# Editing a nanobody against a Bacillota short-chain dehydrogenase

A tyrosine on a loop of the target, a short-chain dehydrogenase from Bacillota, lay at the centre of this binding site, surrounded by side chains from a nanobody's framework and complementarity-determining regions (CDRs). All structures and binding changes described here came from computer predictions, and none was measured.

Target sequence: MAKHEFGIMTDAPQSGKRYDEYEPRKYDCISVDDDYVEGIAEKLGFIDFYWHTLSIKEKGLAYYGISLIPPCSLKAFIDVIDDIPELYELKGLLEKALSQNKWVIHYGL

Starting nanobody: QLQLVESGGGLVQAGGSMRLSCAASRNIVNFIVGWHRQAPGKQRELVAKIDGDNPSYADSVKGRFTISRDNTKNTVYLQMNSLKVEDTAVYYCAAQSLDSRRIYWGQGTQVTVSS

A model of the two together, with the target as the first chain:
């Protein structure tokens, strides 16, 4: 099964930079099976993310791209997955990022 | 609600060509569409995707495969040239709605490349 990668960004995304490179080790990403990400994609559709750059604000995850997830959107994301046991590792990562007021990067397919 | 139906798969000799079609039940202008494949015992992988008129490809198929869309026919194509035995897989069409973010999948079509 294909996997998505999620990692905590040490620094906020740079203004003017486009995130196109697949660098999951840079952010010490965890892997999440595509089945679970695919299953929640619609439920995340009201949450603000940025697709590839800070200039492209969109609702929901970029299933076929890279999502930059601001700290202010993490609580809503956590709430969507709160009752899904298979996503507990992802939930823990999001909770850590929220407590540290840090962005999360998501590598989709 | 979107239904996707793949067609065009089958048996082909290495070095040959094949064109897959993904027919959608409605207009797909507001969707990002991808072709995926899964070989036996392997993880499903993205092969190509198209966002509007902007295609992109996995490294393993660059220069050999071409994704295109025809919005007047609600169809996305995958032209596969210079086929190799390792291209043998079930090929799936998928689409993410830019409105609802929901992802829709076809049933798949088998492509078998013989040496």
């Amino acid at each position: 099964m294909a996997k998505h990668e999620f990692g905590i960004m040490t620094d906020a995304p740079q203004s003017g930079k486009r995130y196109d490179e697949y660098e999951p080790r840079k952010y010490d990403c965890i892997s999440v099976d595509d089945d679970y990400v695919e299953g929640i994609a619609e439920k995340l559709g009201f949450i603000d993310f940025y697709w590839h750059t800070l200039s492209i604000k969109e609702k929901g995850l970029a299933y076929y791209g890279i999502s930059l997830i601001p700290p202010c959107s993490l609580k809503a994301f956590i709430d969507v997955i709160d009752d899904i046991p298979e996503l507990y590792e992802l939930k823990g990562l999001l909770e850590k990022a929220l407590s540290q007021n840090k962005w999360v990067i998501h590598y989709g397919l | 609600q979107l239904q996707l139906v793949e067609s065009g798969g089958g048996l082909v000799q290495a070095g040959g060509s094949m064109r897959l079609s993904c027919a959608a039940s409605r207009n797909i202008v507001n969707f990002i569409v991808g072709w995926h494949r899964q070989a036996p015992g392997k993880q499903r992988e993205l092969v190509a995707k198209i966002d509007g008129d902007n295609p992109s490809y996995a490294d393993s198929v660059k220069g050999r495969f071409t994704i295109s869309r025809d919005n007047t026919k609600n169809t996305v194509y995958l032209q596969m040239n210079s086929l190799k035995v390792e291209d043998t897989a079930v090929y799936y069409c998928a689409a993410q709605s830019l409105d609802s973010r929901r992802i829709y999948w076809g049933q798949g079509t088998q492509v078998t490349v013989s040496s």

Numbering runs sequentially along each chain and follows no antibody scheme. In the starting complex that tyrosine, target Tyr64, met binder Ile32, His36, Leu46, Lys49 and Gln96. CDR3 also reached the target's neighbouring Tyr63, its strand residues Trp51, Glu58 and Lys59, and its helical residues Glu38 and Glu42.

Each design was made from the template, the best design up to that point, and compared with it. Edits were carried forward only when they improved predicted binding.

## Design 1: L98V

Binder Leu98, in CDR3, rested against target Trp51. The model suggested that L98V left affinity for the target higher than before, and this design became the template.

Val98 only grazed target Trp51 and Glu58. Binder Arg101 lost its packing on Trp51 and its salt bridge to Glu58, while binder Leu46 lost its packing on target Tyr64. These losses did not explain the gain.

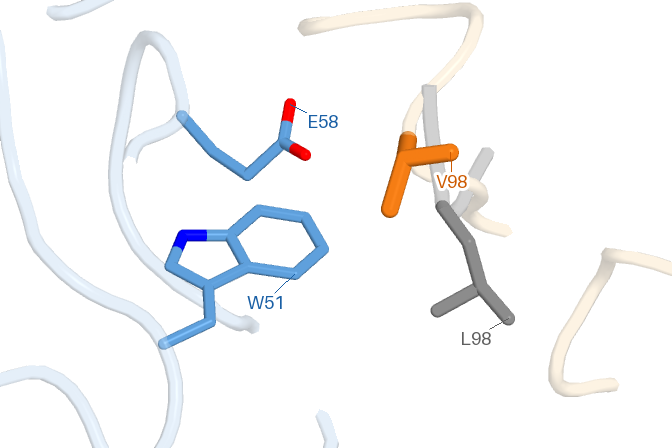
L98V beside target Trp51 and Glu58, with the old binder laid onto the new pose, the old side chain gray, the new one orange and target residues blue. The close-ups each come from a single predicted structure, whose polar contacts are dashed; a bond that most other predictions lack is treated as absent in the text.

## Design 2: I32L/I103L

Binder Ile32, in CDR1, lay against target Tyr64, and binder Ile103, in CDR3, against target Tyr63. The computed binding call for I32L/I103L was a large loss, so the template stood.

The variant could not be placed reliably on the target. Leucine has the same size as isoleucine but branches farther from the backbone, so shape probably mattered at one or both positions.

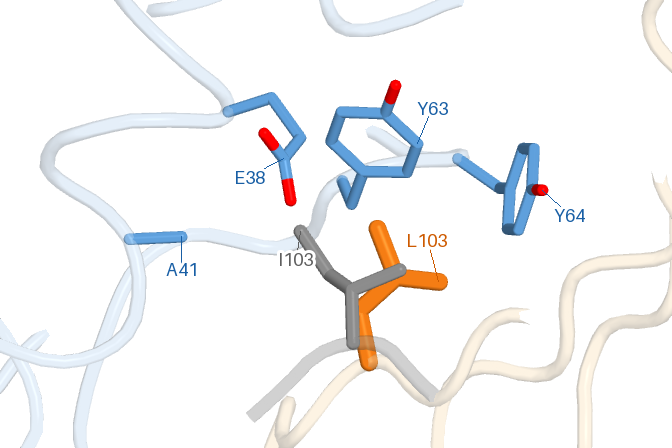
I103L near target Glu38, Ala41, Tyr63 and Tyr64, with the variant laid onto the earlier pose.

## Design 3: V98T/R101G

Binder Val98 skimmed target Trp51 and Glu58, while Arg101, also in CDR3, leaned on target Gly45 and Lys59. The V98T/R101G substitutions were predicted to enhance affinity, and both entered the template.

Thr98 packed against target Trp51, Gly101 made only faint contact with Trp51 and Lys59, and binder Leu46 returned to target Tyr64. Threonine may have fitted the indole ring better, or glycine may have eased the loop's turn; the pair did not separate these effects.

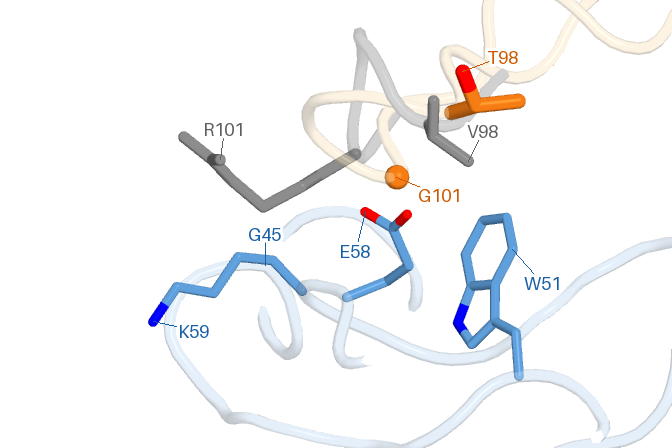
V98T and R101G with target Gly45, Trp51, Glu58 and Lys59.

## Design 4: S97D/I103G

In CDR3, Ser97 brushed target Trp51, and Ile103 sat against target Ala41 and Tyr63. Computationally, the binder carrying S97D/I103G bound very unfavorably compared with the template, and neither edit was kept.

No dependable complex emerged. Glycine removed a hydrophobic side chain spanning the target's helix and loop, while aspartate added charge near an aromatic surface. Either could have been responsible.

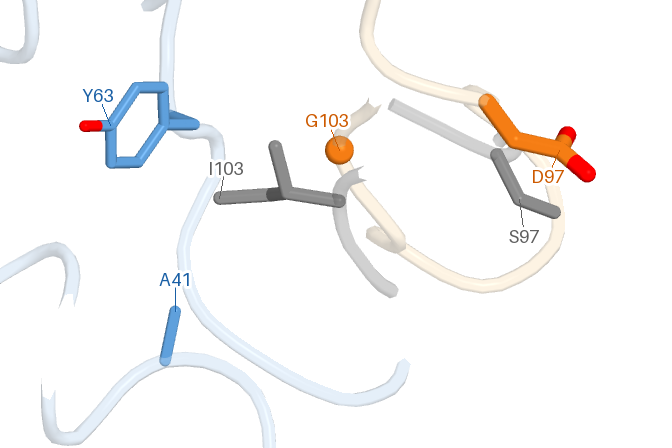
I103G and S97D with target Ala41 and Tyr63.

## Design 5: Q96E

Binder Gln96, in CDR3, contacted target Trp51, Tyr63 and Tyr64 and hydrogen-bonded to the backbone of Leu61 and Tyr63. The predicted annotation for Q96E was strongly affinity-reducing, so glutamine stayed.

The pose became uncertain. Glutamate has nearly the shape of glutamine but cannot donate a hydrogen bond to a backbone carbonyl, and its charge is costly to bury. Both differences plausibly contributed.

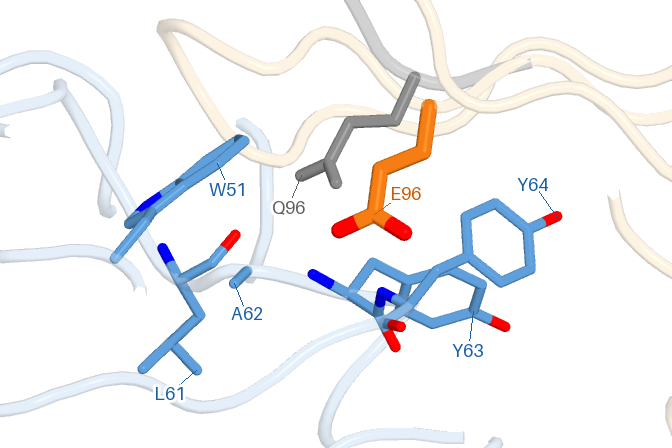
Q96E among target Trp51, Leu61, Ala62, Tyr63 and Tyr64, with the variant laid onto the earlier pose.

## Design 6: K49F/R102I

Binder Lys49, in CDR2, lay along target Tyr64 and hydrogen-bonded to the backbone of Tyr64 and Leu109. Arg102, in CDR3, packed against target Glu42 and formed a salt bridge with it. K49F/R102I gave what was predicted to be a better binder, which became the template.

Phe49 still met target Tyr64 and Ile102 still met target Glu42, although the polar bonds were gone and binder Gln96 no longer packed against Tyr64. One or both replacements may have offered similar packing without the cost of stripping water from a charged group.

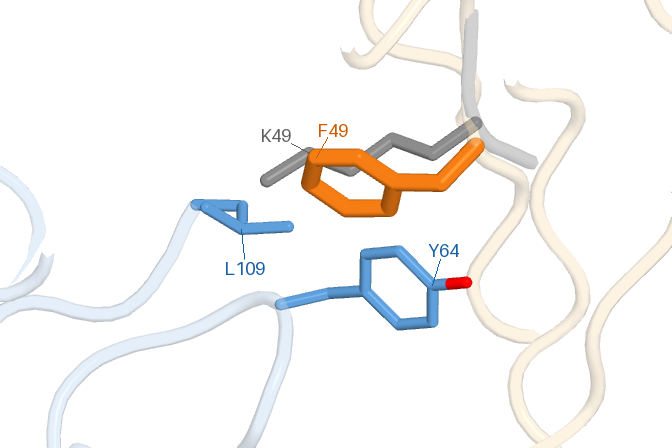
K49F with target Tyr64 and Leu109.

## Design 7: I32K/I102N

Binder Ile32 now touched target Trp51 and Tyr64, and binder Ile102 rested on target Glu42. The model suggested that I32K/I102N left affinity far lower than before, and the pair was dropped.

Both new side chains kept those partners, and Lys32 added a hydrogen bond to the backbone of target Tyr64. The contacts alone did not explain the loss, though confining a charge beside aromatic rings may have cost more than the bond returned.

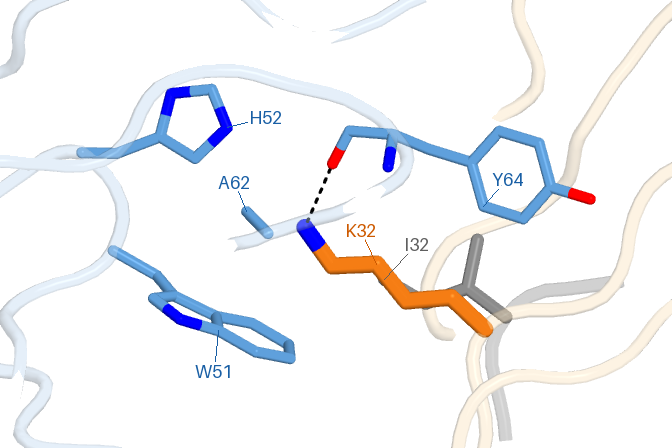
I32K with target Trp51, His52, Ala62 and Tyr64.

## Design 8: T98L/I103G

Binder Thr98 lay on target Trp51, and binder Ile103 on target Ala41 and Tyr63. The modelled binding call for T98L/I103G was a heavy loss, leaving the template unchanged.

No trustworthy pose was found. Leu98 had been compatible with the starting complex, so the missing isoleucine side chain was the likelier cause, although it was not tested alone.

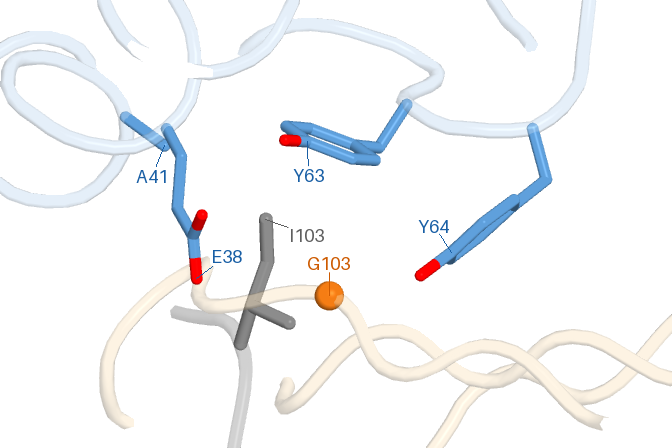
I103G with target Glu38, Ala41, Tyr63 and Tyr64.

## Design 9: G34V/G101Q

Binder Gly34, in CDR1, just reached target Tyr64, and binder Gly101 lightly touched target Ala41 and Lys59. The G34V/G101Q substitutions sharply reduced predicted affinity, so both glycines remained.

The binding arrangement was unresolved. A glycine with little contact may still mark a spot with no spare room, or allow an unusual backbone bend, and either position could have been restricted in this way.

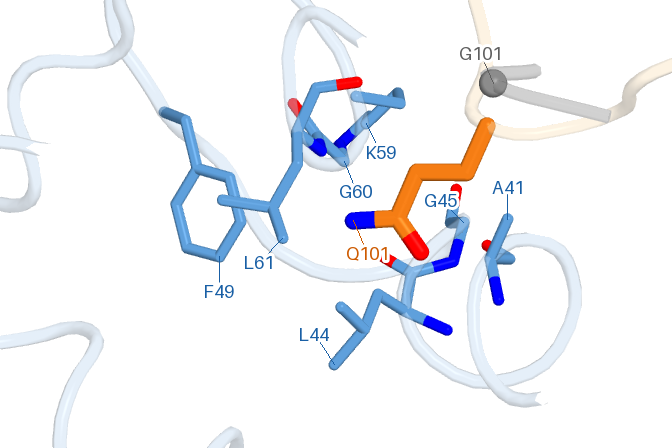
G101Q near target Ala41, Leu44, Gly45, Lys59 and Leu61, with the variant laid onto the earlier pose.

## Design 10: A94L/I103V

Ala94, at the base of CDR3, grazed target Tyr64, while binder Ile103 spanned target Ala41 and Tyr63. Computationally, the binder carrying A94L/I103V bound much less favorably than the template and was set aside.

Its contacts could not be assigned with confidence. Leucine may have crowded the space around target Tyr64, or valine may have been too short to replace isoleucine.

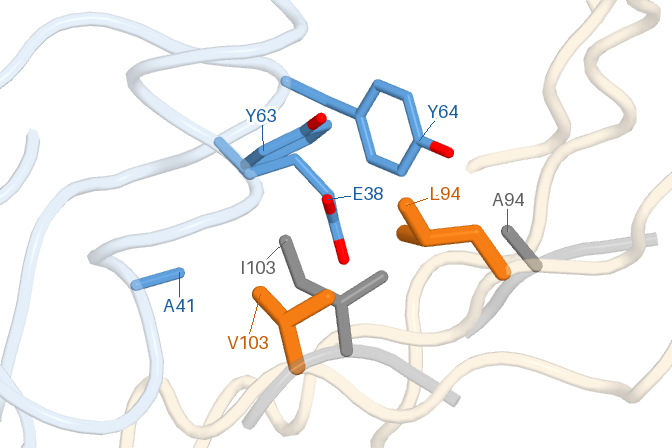
I103V and A94L with target Glu38, Ala41, Tyr63 and Tyr64.

## Design 11: Q96M

Binder Gln96 packed against target Trp51 and Tyr63 and retained its hydrogen bonds to the backbone of Leu61 and Tyr63. The computed annotation for Q96M was strongly affinity-reducing, and the edit was discarded.

Met96 nestled among target Trp51, Ala62, Tyr63 and Tyr64 but made no hydrogen bonds. Broader packing apparently could not replace them. Together with Q96E, this pointed to a need for a neutral side chain able to donate hydrogen bonds.

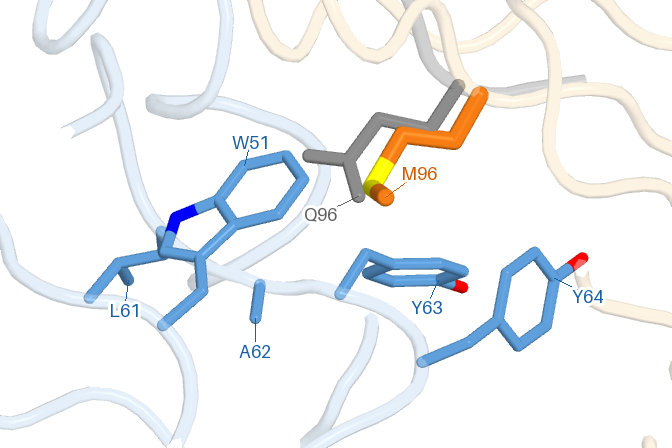
Q96M with target Trp51, Leu61, Ala62, Tyr63 and Tyr64.

## Design 12: S100N

Ser100, in the middle of CDR3, made glancing contact with target Gly45 and Lys59. With S100N, the binder was expected to be on par with the template, which was retained.

Asn100 touched the same residues just as lightly, suggesting that this position contributed little to the interface.

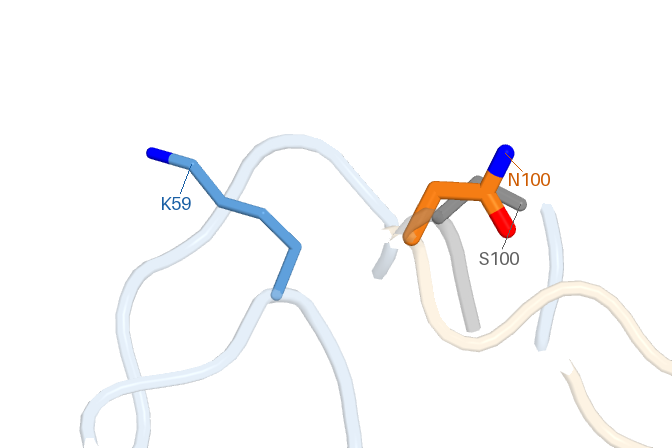
S100N beside target Lys59.

## Design 13: I102R/I103G

Binder Ile102 lay against target Glu42, and its neighbour Ile103 against target Ala41 and Tyr63. The model suggested that I102R/I103G left affinity much lower than before, so both isoleucines stayed.

The nanobody had no well-defined placement. Arg102 had formed a salt bridge in an earlier template, which again made Gly103 the more plausible source of so large a loss.

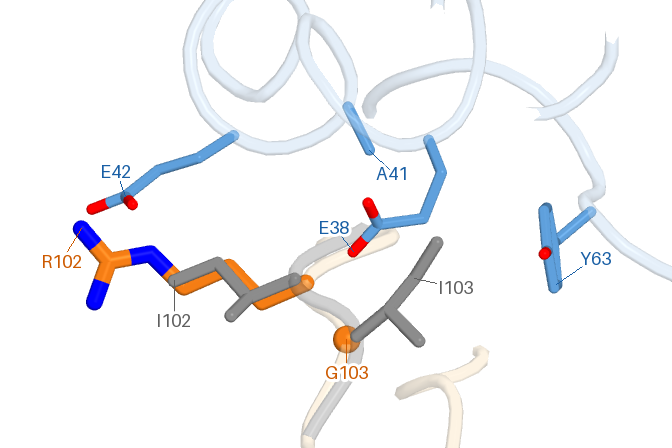
I103G and I102R near target Glu38, Ala41, Glu42 and Tyr63, with the variant laid onto the earlier pose.

## Design 14: D99R

Asp99, in CDR3, only brushed target Lys59. The predicted binding call for D99R was a loss, and aspartate was kept.

Arg99 made the same marginal contact, so packing offered no explanation. A positive charge near the target's lysine may have introduced repulsion.

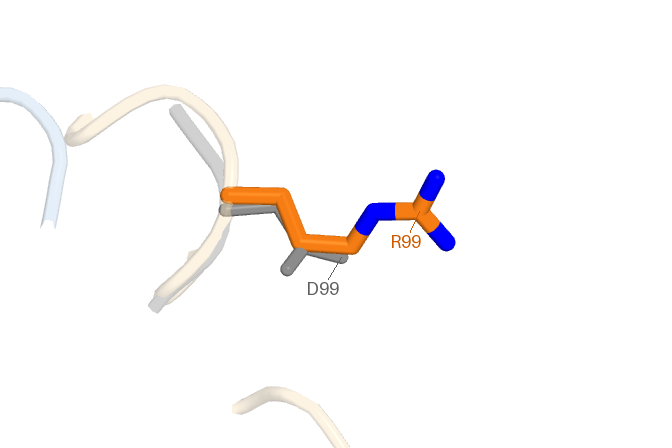
D99R, with no target residue close enough to be drawn.

## Design 15: I102P/I103G

The binder's Ile102 and Ile103 covered target Glu42 and target Ala41 and Tyr63, respectively. The I102P/I103G substitutions greatly reduced modelled affinity and were not carried forward.

No reliable complex was obtained. Besides the packing presumably lost with Ile103, proline restricts the backbone and removes an amide hydrogen, which could have distorted CDR3.

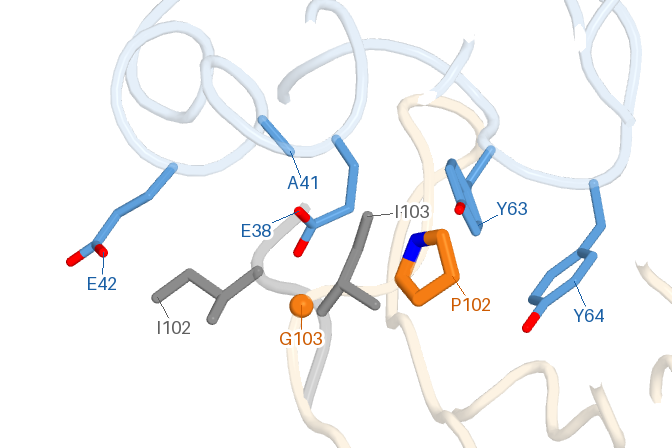
I102P and I103G near target Glu38, Ala41, Glu42, Tyr63 and Tyr64, with the variant laid onto the earlier pose.

## Design 16: F49M/G101L

Binder Phe49 rested on target Tyr64, and binder Gly101 skimmed target Ala41 and Lys59. Computationally, the binder carrying F49M/G101L bound far less favorably than the template, which stood.

The pose was too uncertain to interpret. Methionine gave up a flat ring beside the tyrosine, and leucine added bulk to the CDR3 loop; either or both may have mattered.

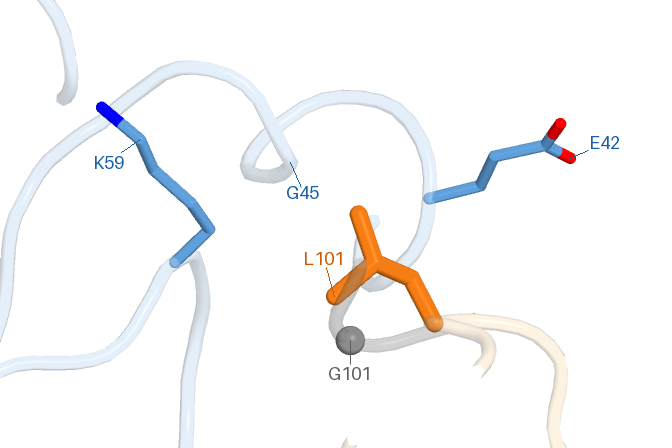
G101L with target Glu42, Gly45 and Lys59.

## Design 17: S100A

Binder Ser100 lay just within reach of target Gly45 and Lys59. The predicted annotation for S100A was affinity-neutral, so the template was unchanged.

Ala100 grazed target Glu42 and Gly45, and binder framework residue Gln43 lost its packing on target Met1. Neither that contact nor the serine hydroxyl appeared important.

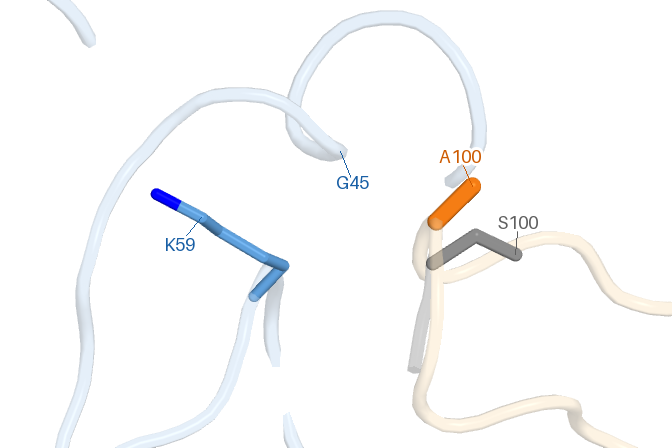
S100A with target Gly45 and Lys59.

## Design 18: D99L/G101W

Binder Asp99 made slight contact with target Lys59, as binder Gly101 did with target Ala41 and Lys59. D99L/G101W gave what was expected to be a far poorer binder, and it was rejected.

Leu99 brushed target Glu58. Trp101 spread across target Ala41, Glu42, Gly45 and Lys59 and hydrogen-bonded to the Gly45 backbone. Meanwhile binder Ile102 lost its packing on Glu42, and binder Ile103 its packing on Ala41. The indole may have displaced its neighbours from the helix, though a cost from Leu99 could not be excluded.

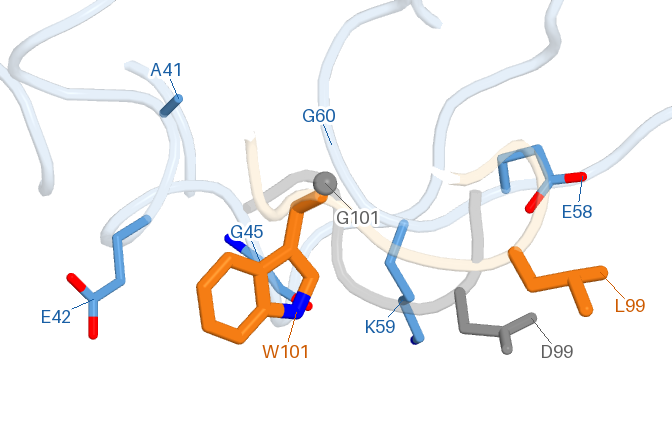
G101W and D99L with target Ala41, Glu42, Gly45, Glu58, Lys59 and Gly60.

## Design 19: D99N/S100G

Binder Asp99 and Ser100 both grazed target Lys59, and the serine also reached target Gly45. The model suggested that D99N/S100G left affinity about where it was, so the template stayed.

Both new residues lightly touched target Glu58 and Lys59, with Gly100 also brushing Trp51. Binder Gly101 gained a hydrogen bond between its backbone and that of target Lys59, while binder Thr98 lost its packing on Trp51. These changes may have offset each other.

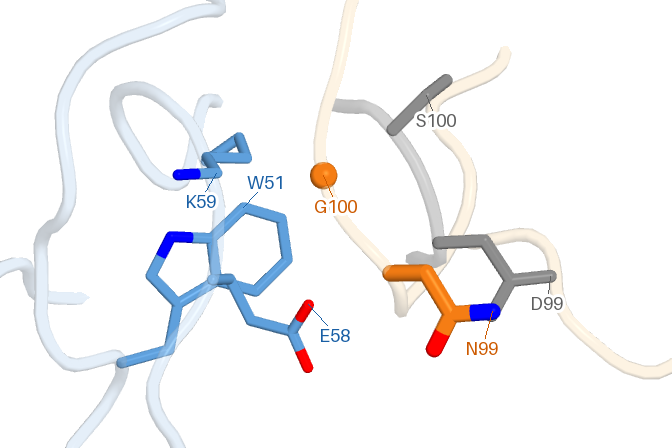
S100G and D99N near target Trp51, Glu58 and Lys59, with the old binder laid onto the new pose.

## The resulting design: K49F/L98T/R101G/R102I

Design 6 was the best overall. It was predicted to bind far better than the starting nanobody, and its interface was modelled with confidence.

Final sequence: QLQLVESGGGLVQAGGSMRLSCAASRNIVNFIVGWHRQAPGKQRELVAFIDGDNPSYADSVKGRFTISRDNTKNTVYLQMNSLKVEDTAVYYCAAQSTDSGIIYWGQGTQVTVSS

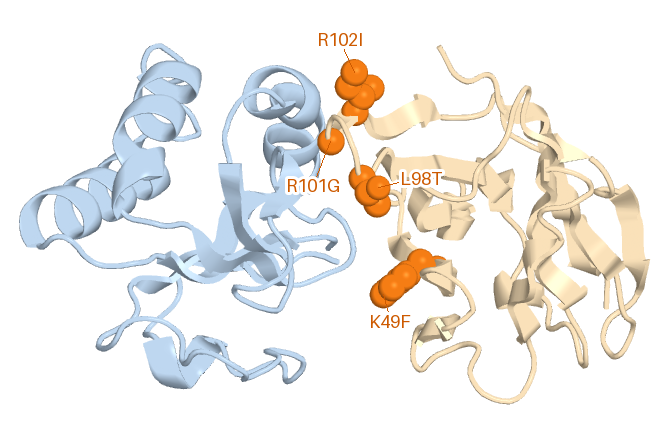
The whole final complex, with the target pale blue, the binder pale orange and the side chains that differ from the start shown as orange spheres.

## What this target wants from a binder

The predictions favored close, largely uncharged packing around target Trp51, Tyr63 and Tyr64. Binder Ile32, Leu46 and Phe49 supplied nonpolar surface against Tyr64, and binder His36 hydrogen-bonded to it. Binder Trp105 rested on target Tyr63 and hydrogen-bonded to target Glu38. The framework residues among these were never varied.

The clearest preference was for glutamine at binder position 96, bonded to the backbone of the target's loop; neither an acid nor a hydrophobic side chain could replace it. The predictions also favored a small, β-branched residue at 98 beside target Trp51, and isoleucine at 103 against target Ala41 and Tyr63. Every design that changed Ile103 fared far worse, though each carried a second edit. Support for binder Ile32, Phe49, Gly101 and Ile102 likewise came only from paired edits.

Binder position 100 accepted small or polar replacements, and 99 accepted asparagine alongside Gly100. The predictions argued against arginine at 99 and, less directly, against charge at 32 or added bulk at 34, 94 and 101. Above all, they favored preserving the fit of Gln96 and Ile103 over gaining new contacts at their expense.